User: The target is a bacterial pyridoxamine 5'-phosphate oxidase N-terminal domain-containing protein: MEEFKTAMGHLQEKFGNKDNLIGISTIALEPSTDGQPQPDARFVDAYYEDGAFYTVTYATTKKIQQITANPHVALCYVVDSFTATGRGENLGWVKAEKNLELAAKLREIFAEWYQDANNDEDPNTCILKVTLEQGLWNFPHEGRSTAIDFMAKTVVHKG

The starting design is a 79-residue minibinder: GEEEREKLLRFLEHRLRKFIEAAKALLGAGLDDAELEALDAAIGGAIQSMHDEELSPEQQATFEEFLPKSRERVRREFQ

Structure prediction before any mutation:
């Protein structure tokens, strides 16, 4: 528990209160030509808070349709070699009453580009939340890694 | 329209800046011509992939207008 709280503090320090460029992978609606599940992926601007990443997108996009059908996602952040698995959830319209405080925070965090990409009056403008489940933070130049289980609230250090 | 074109260009510039930041954290500078060409192609493709929808013909034309500016900046930043 103490090691988990420390790891969460490090994640907040690293990703908190800024616009993070992350890759997220989802499961495509159609399987591949051999009938197996097919991943799909794209980059998003995301805000990190308390074990989750948030982005503003449109409910009509492939990523939201895919997450609605299968909420399992993976994500990566290339600069510090952080990867994770998690669960995606469409929280709904940015102007829905339950979302007003979060949407205001996201407009602040993404202020440089928010107005250029988003129309808040469109009811399809929604918040995607990705809740982290498993994370791996590699430090290859130090010969070590940290594995985080967000669900069990445990941490394993290697190296 | 012209307003939508300008908004998209500003958004594409934001994305280019984010990818350049990431690449500089990993690569540094002093890349040769082949490396610069590969990096420009990778960044352009990554920016394009952030559009999780089909681009309209107008949006596609704007993206194509942006690509030479992106190439010039990538070469300037990493050469």
């Amino acid at each position: 528990m103490e090691e988990f709280k420390t790891a969460m503090g490090h994640l907040q320090e690293k990703f908190g209160n800024k616009d993070n460029l992350i890759g997220i992978s989802t499961i495509a609606l159609e399987p591949s030509t051999d009938g197996q599940p097919q991943p799909d992926a794209r980059f998003v601007d995301a805000y990190y808070e308390d074990g989750a990443f948030y982005t503003v997108t449109y409910a009509t996009t492939k990523k939201i349709q895919q997450i609605t059908a299968n909420p399992h996602v993976a994500l990566c952040y290339v600069v510090d070699s952080f990867t994770a698995t998690g669960r995606g959830e469409n929280l709904g319209w940015v102007k829905a009453e339950k979302n007003l405080e979060l949407a205001a925070k996201l407009r602040e965090i993404f202020a440089e580009w928010y107005q250029d990409a988003n129309n808040d009056e469109d009811p399809n403008t929604c918040i995607l939340k990705v809740t982290l489940e498993q994370g791996l933070w590699n430090f290859p130049h130090e010969g070590r890694s940290t594995a985080i289980d967000f669900m069990a609230k445990t941490v394993v250090h290697k190296g | 329209g012209e307003e939508e074109r300008e908004k998209l260009l500003r958004f594409l510039e934001h994305r280019l800046r984010k990818f350049i930041e990431a690449a500089k954290a990993l690569l540094g500078a002093g890349l040769d011509d082949a490396e610069l060409e590969a990096l420009d192609a990778a960044i352009g493709g990554a920016i394009q992939s952030m559009h999780d929808e089909e681009l309209s013909p107008e949006q596609q034309a704007t993206f194509e207008e942006f690509l030479p500016k992106s190439r010039e900046r990538v070469r300037r930043e990493f050469q």

How does it sit on the target?

Model: All structures and binding effects described here are computed predictions, not laboratory measurements. On binder helix 1, R10, R15 and R17 form salt bridges with target D116, D45 and E112, respectively. Binder F11 and H14 lie against target W113, and binder F19 against target L21 and F43. Helix 2 brings M50 onto target F43 and V44, and the following loop sets D52 between target R42 and K63.

User: Taking this as the reference, what do the binder substitutions F11W/E21D/F78M do?

Model: Predicted binding is about the same, so the reference stays. The bulkier W11 still touches target A117 but leaves W113, while binder positions 21 and 78 make no lasting contact before or after. A salt bridge appears at binder K18 and another disappears at R17.

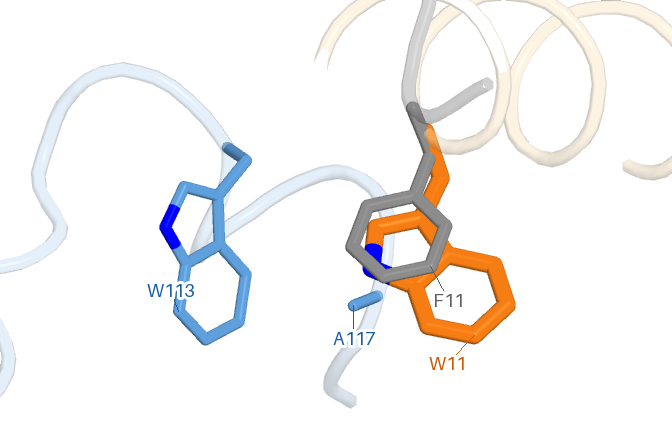
F11W beside target W113 and A117, with the old side chain gray, the new one orange and target residues blue. The close-ups each come from a single predicted structure, whose polar contacts are dashed; some don't hold up in repeat predictions, and the text doesn't count them.

User: What about R10K?

Model: There is little change in predicted binding, and R10 stays. Lysine rests against target D116 without arginine's salt bridge, suggesting that this bridge is dispensable.

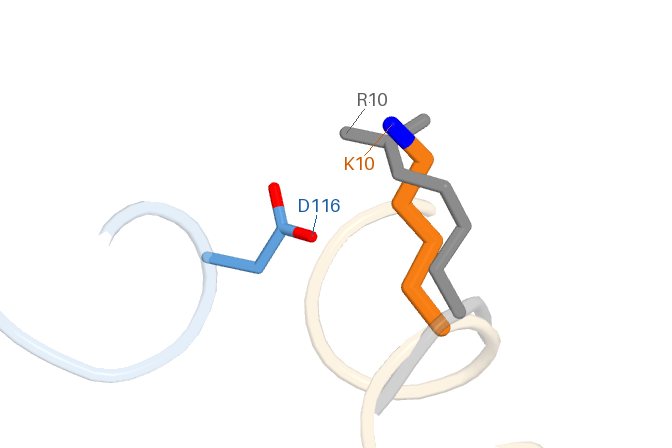
R10K beside target D116.

User: And A46I, on helix 2?

Model: Predicted binding holds level, so the substitution is dropped. Alanine already reaches target F43, and isoleucine's extra bulk finds no new partner.

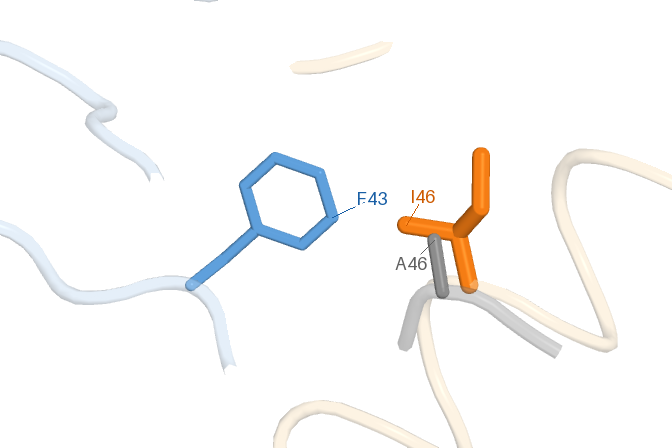
A46I beside target F43.

User: How does R10F/F11I/R17K fare?

Model: It roughly matches the reference in predicted binding and is set aside. F10 gives up the salt bridge to target D116 but meets target W113, which the smaller I11 no longer reaches. K17 preserves the pairing with target E112. One aromatic ring may be standing in for another.

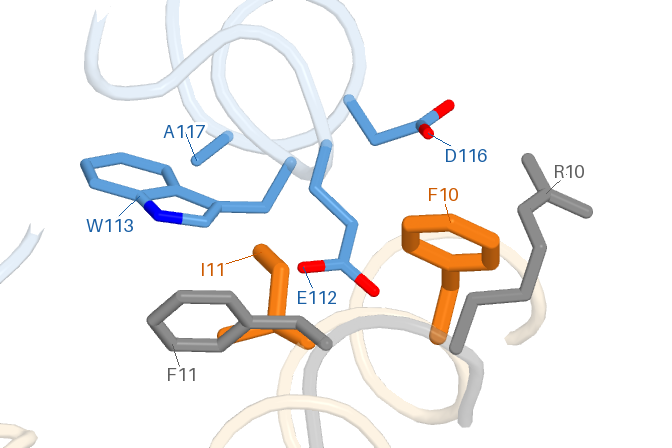
F11I and R10F with target E112, W113, D116 and A117.

User: What happens with R15Q?

Model: Predicted binding is stronger, and this becomes the reference. A hydrogen bond replaces the salt bridge to target D45, and binder H14 loses its own bond to that residue. Binder D52 gains packing against target R42 and a backbone-to-backbone hydrogen bond with target K62. The shorter, neutral glutamine may let the binder settle more comfortably.

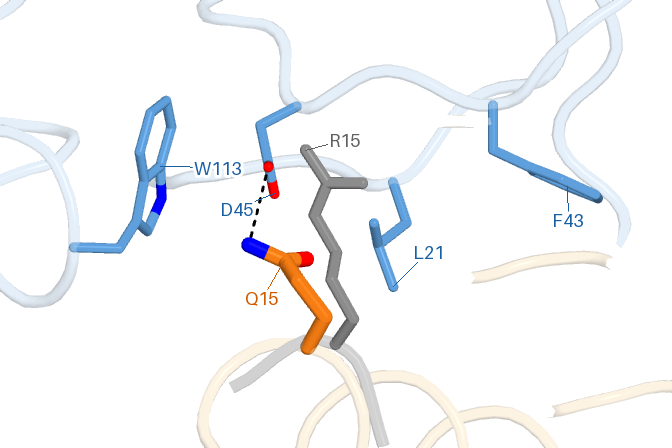
R15Q among target L21, F43, D45 and W113.

User: And the round with R10H/R17L/A46L?

Model: Predicted binding is much weaker, so none is kept. H10 offers target D116 a hydrogen bond instead of a salt bridge, L17 loses a faint contact with target E112, and L46 still meets target F43. Removing positive charges near these acidic residues could be costly, though no substitution is isolated.

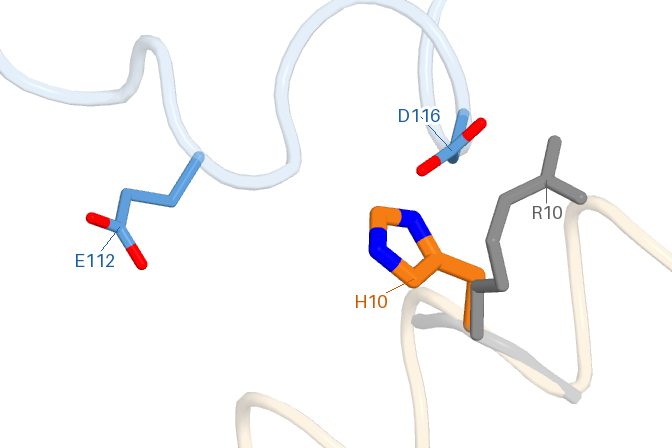
R10H near target E112 and D116.

User: What does E53Q do in the loop?

Model: It gives stronger predicted binding and joins R15Q in the reference. Both side chains hydrogen-bond to target T60 and lie against T61, so the contacts do not explain the gain. Shedding a negative charge next to binder D52 may help.

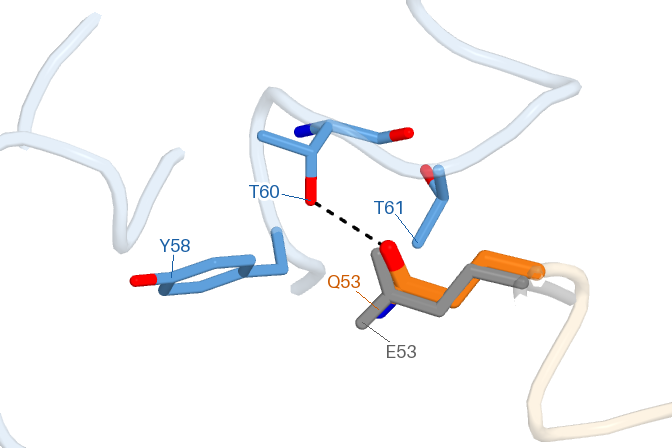
E53Q with target Y58, T60 and T61.

User: How about A22G?

Model: Much weaker binding is predicted, and alanine stays. Its methyl group only grazes target V79, and glycine loses that touch. This seems too little to explain the drop; glycine's flexibility may also destabilize helix 1.

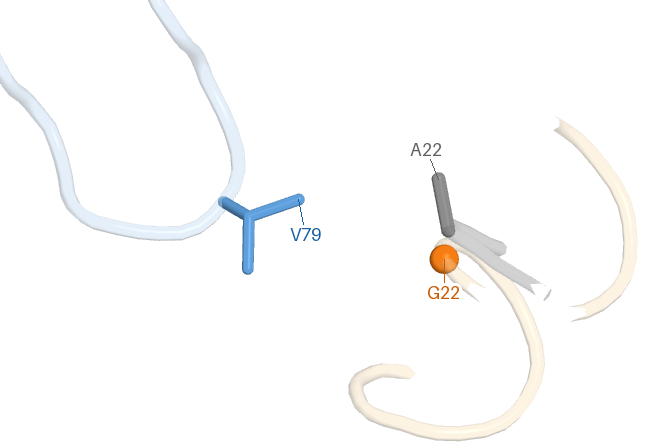
A22G near target V79.

User: And A25V, a turn further along?

Model: Predicted binding is essentially unchanged, as is the reference. Valine turns a glancing contact with target V79 into fuller hydrophobic packing, without evident benefit.

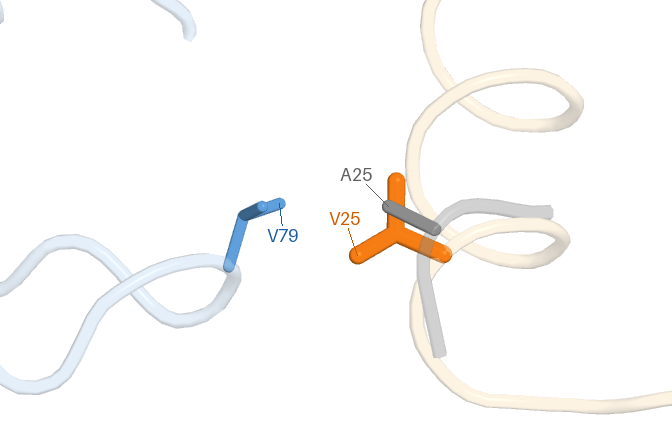
A25V beside target V79.

User: What comes of F11Q/L26Y?

Model: The pair makes predicted binding weaker and is discarded. Q11 leaves target W113 and hydrogen-bonds to the backbone of D116, while Y26 settles on target V79 and bonds to the backbone of D80. Binder Q15, K18 and S49 lose polar contacts. The new bonds may not repay these losses, but neither substitution can be blamed alone.

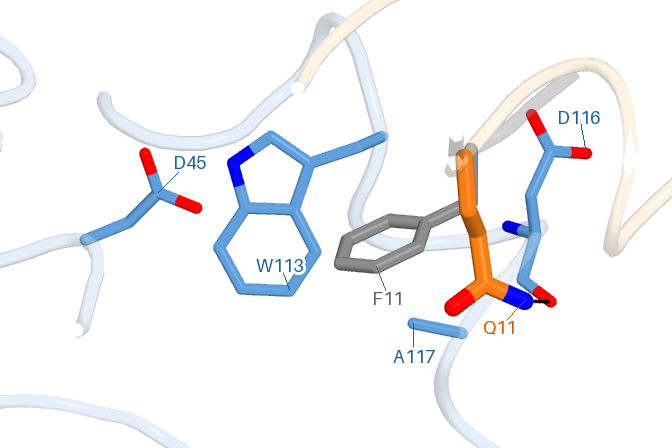
F11Q with target D45, W113, D116 and A117.

User: What about K7P/Q15R?

Model: Predicted binding is far weaker, and the reference stands. P7 still touches target D116, and R15 restores the salt bridge to target D45, undoing the earlier favorable substitution. Proline, which lacks the backbone NH used in helical hydrogen bonds, probably adds its own penalty.

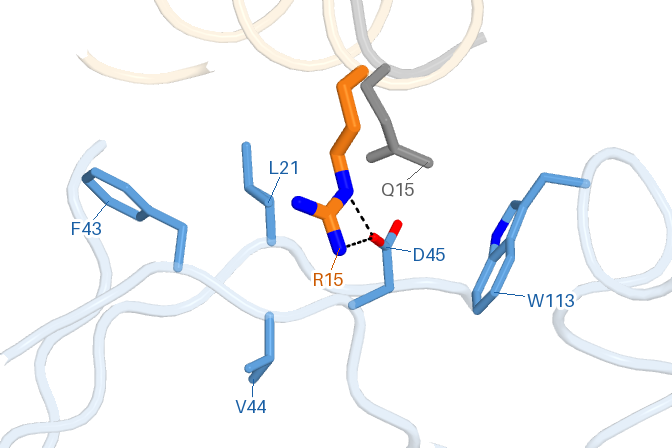
Q15R among target L21, F43, V44, D45 and W113.

User: How does the K18N/M50L/D52E round go?

Model: Predicted binding is much weaker, and all three are rejected. The binder can no longer be placed reliably, so its new contacts are unknown. In the reference, K18 pairs with target D19 and D45, M50 covers target F43 and V44, and D52 engages target R42, K62 and K63. Any of these fits might depend on side-chain length or shape.

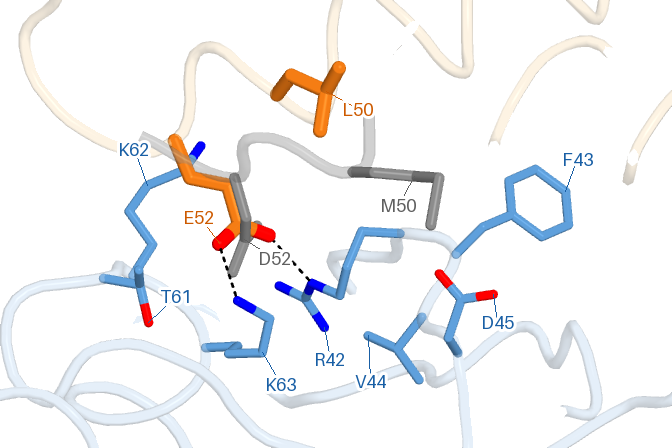
D52E and M50L with target R42, F43, V44, K62 and K63.

User: And H14K/Q15V?

Model: Predicted binding comes out similar, so neither is adopted. K14 keeps histidine's contacts with target E112 and W113 and adds a salt bridge to D116, while V15 cannot hydrogen-bond to target D45. Gains and losses may cancel.

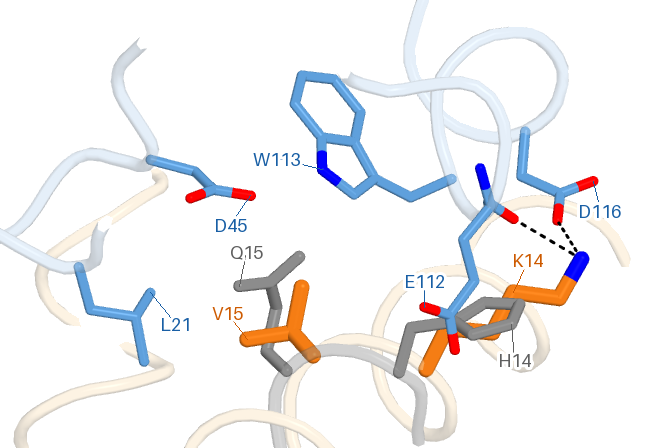
H14K and Q15V with target L21, D45, E112, W113 and D116.

User: What does K18Y do?

Model: It leaves predicted binding far weaker, so lysine stays. Tyrosine lies along target D19, N20 and L21 and hydrogen-bonds to the backbone there, but forfeits the salt bridges to target D19 and D45. Binder Q15 also loses its bond to target D45. This acidic patch appears to prefer a flexible, positive side chain.

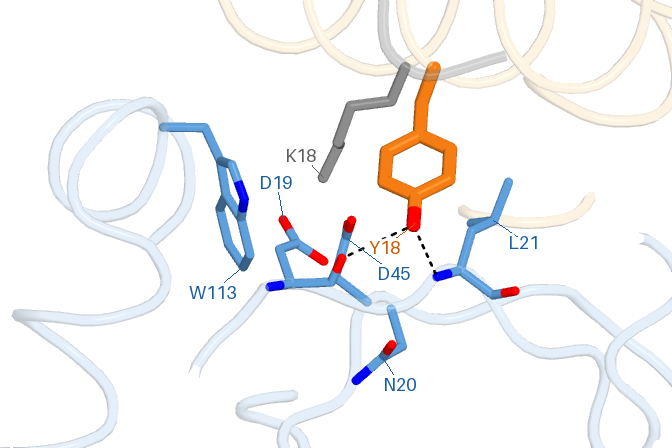
K18Y among target D19, N20, L21, D45 and W113.

User: How about H14F/H51F?

Model: Stronger binding is predicted, and both enter the reference. F14 loses histidine's hydrogen bond to the backbone of target E112 but stays against E112 and W113. Binder position 51 only brushes target T61 either way. A more hydrophobic ring beside tryptophan is a plausible reason, although the two effects cannot be separated.

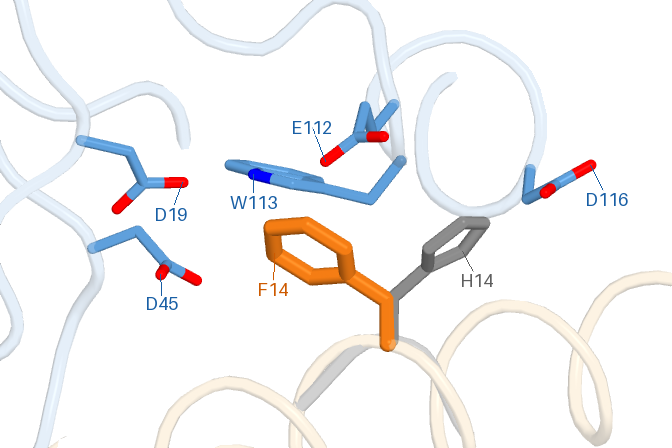
H14F with target D19, D45, E112, W113 and D116.

User: What follows from K7E?

Model: Predicted binding is weaker, and K7 remains. Both side chains touch target D116, but glutamate puts a negative charge beside that aspartate, so repulsion is the likely cost.

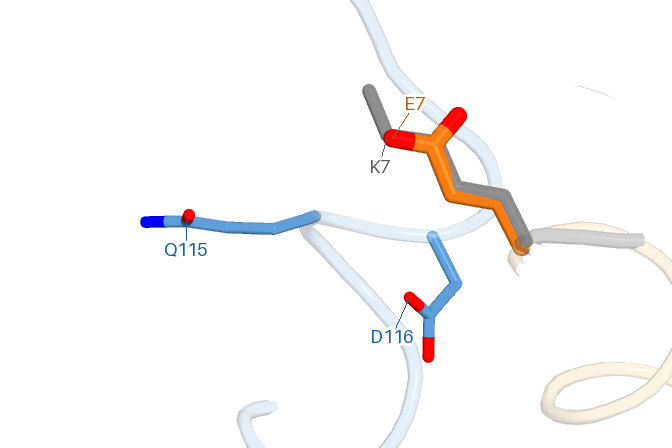
K7E near target Q115 and D116.

User: And K7R/K18Y?

Model: This round yields weaker predicted binding, leaving the reference in place. R7 retains the positive charge and the contact with target D116. Y18 again spreads over target D19, N20 and L21, touching more than lysine does, yet its earlier result as a single substitution makes it the likelier cause.

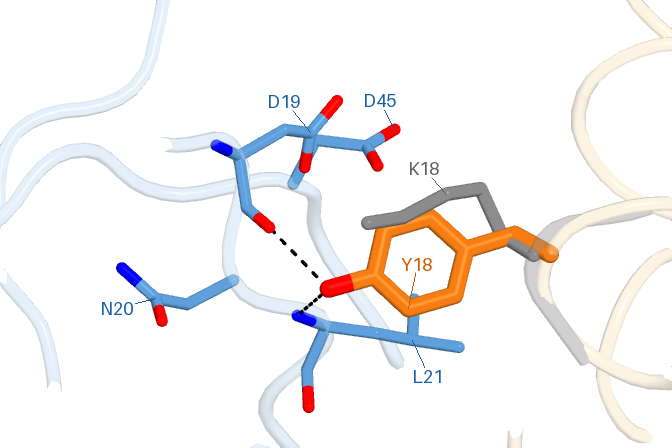
K18Y with target D19, N20, L21 and D45.

User: What does Q15W/F19M do?

Model: Predicted binding is much weaker, so neither is carried forward. W15 trades glutamine's hydrogen bond to target D45 for packing against target L21, D45 and W113. M19 still touches target L21 but no longer reaches F43, and binder K18 loses its bond to the backbone of target D19. Crowding by tryptophan or the loss of aromatic packing on target F43 could be responsible, and this round does not separate them.

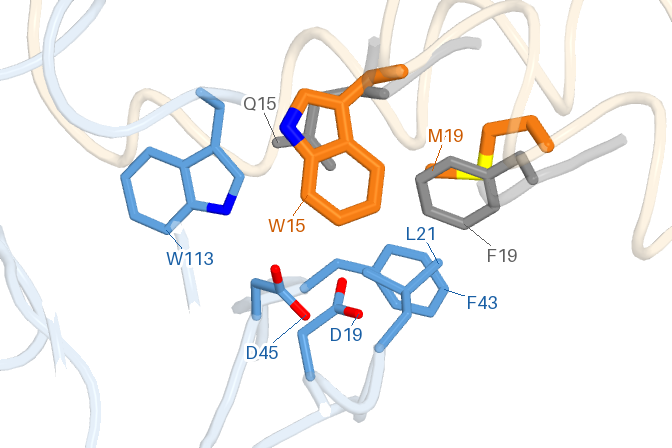
Q15W and F19M with target D19, L21, F43, D45 and W113.

User: What happens with E6Q/G45A/A46G?

Model: Predicted binding is stronger, making this the new reference. Binder positions 6 and 45 have no persistent target contact in either form. G46 largely withdraws from target F43, while binder M50 now also reaches target L21. Helix 2 may sit differently with its glycine moved along by one position, but the contacts do not settle which substitution helps.

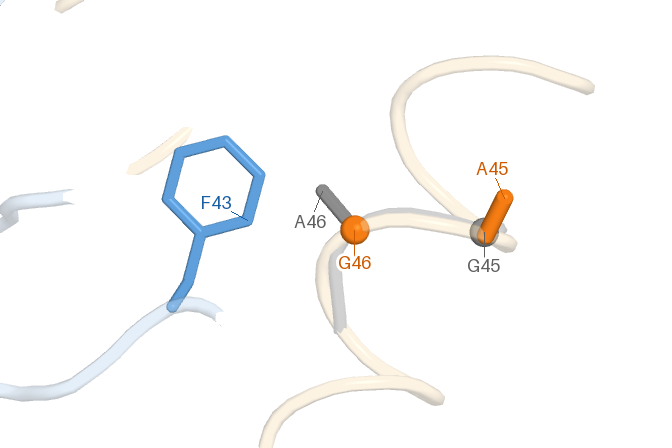
A46G and G45A near target F43.

User: Which design is best overall?

Model: The current reference, which carries E6Q/H14F/R15Q/G45A/A46G/H51F/E53Q. Its predicted binding is far stronger than that of the starting design, and its interface is modelled with confidence. Its sequence is: GEEERQKLLRFLEFQLRKFIEAAKALLGAGLDDAELEALDAAIGAGIQSMFDQELSPEQQATFEEFLPKSRERVRREFQ

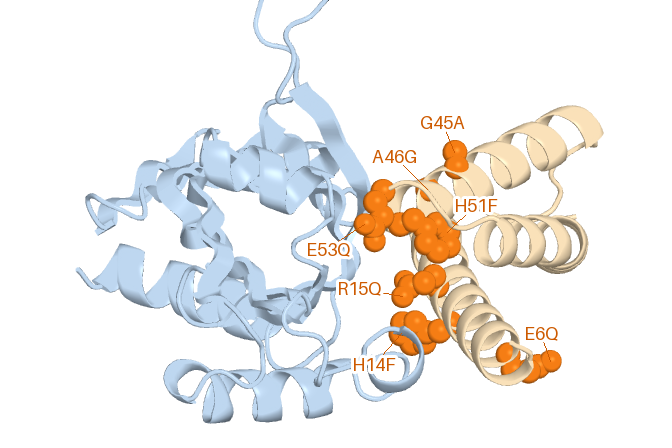
The whole final complex, with the target pale blue, the binder pale orange and the side chains that differ from the start as orange spheres.

User: What does this target want from a binder?

Model: The predictions favor hydrophobic cover for two patches: binder F11 and F14 against target W113, and binder F19 and M50 against target L21 and F43. Around these, they favor positive side chains facing the target's acidic residues, with binder K7 and R10 beside target D116, binder R17 beside target E112, and binder K18 beside target D19. Not every salt bridge helps, though: at binder position 15, a neutral glutamine hydrogen-bonded to target D45 is preferred to arginine.

In the binder's loop, the favored design keeps D52, which pairs with target R42 and K63 and bonds to the backbone of target K62 and K63, although it is never varied alone. Next to it, glutamine is preferred to glutamate against target T60 and T61.

The predictions argue against glutamate at binder position 7, tyrosine at 18 and glycine at 22. Proline at 7, tryptophan at 15, removing the ring at 19, neutralizing both 10 and 17, and the combinations F11Q/L26Y and K18N/M50L/D52E also look risky, though all come from rounds with several substitutions. Extra bulk at binder positions 25 and 46 brings no predicted gain, so a larger side chain or an added contact is not enough reason to expect stronger binding.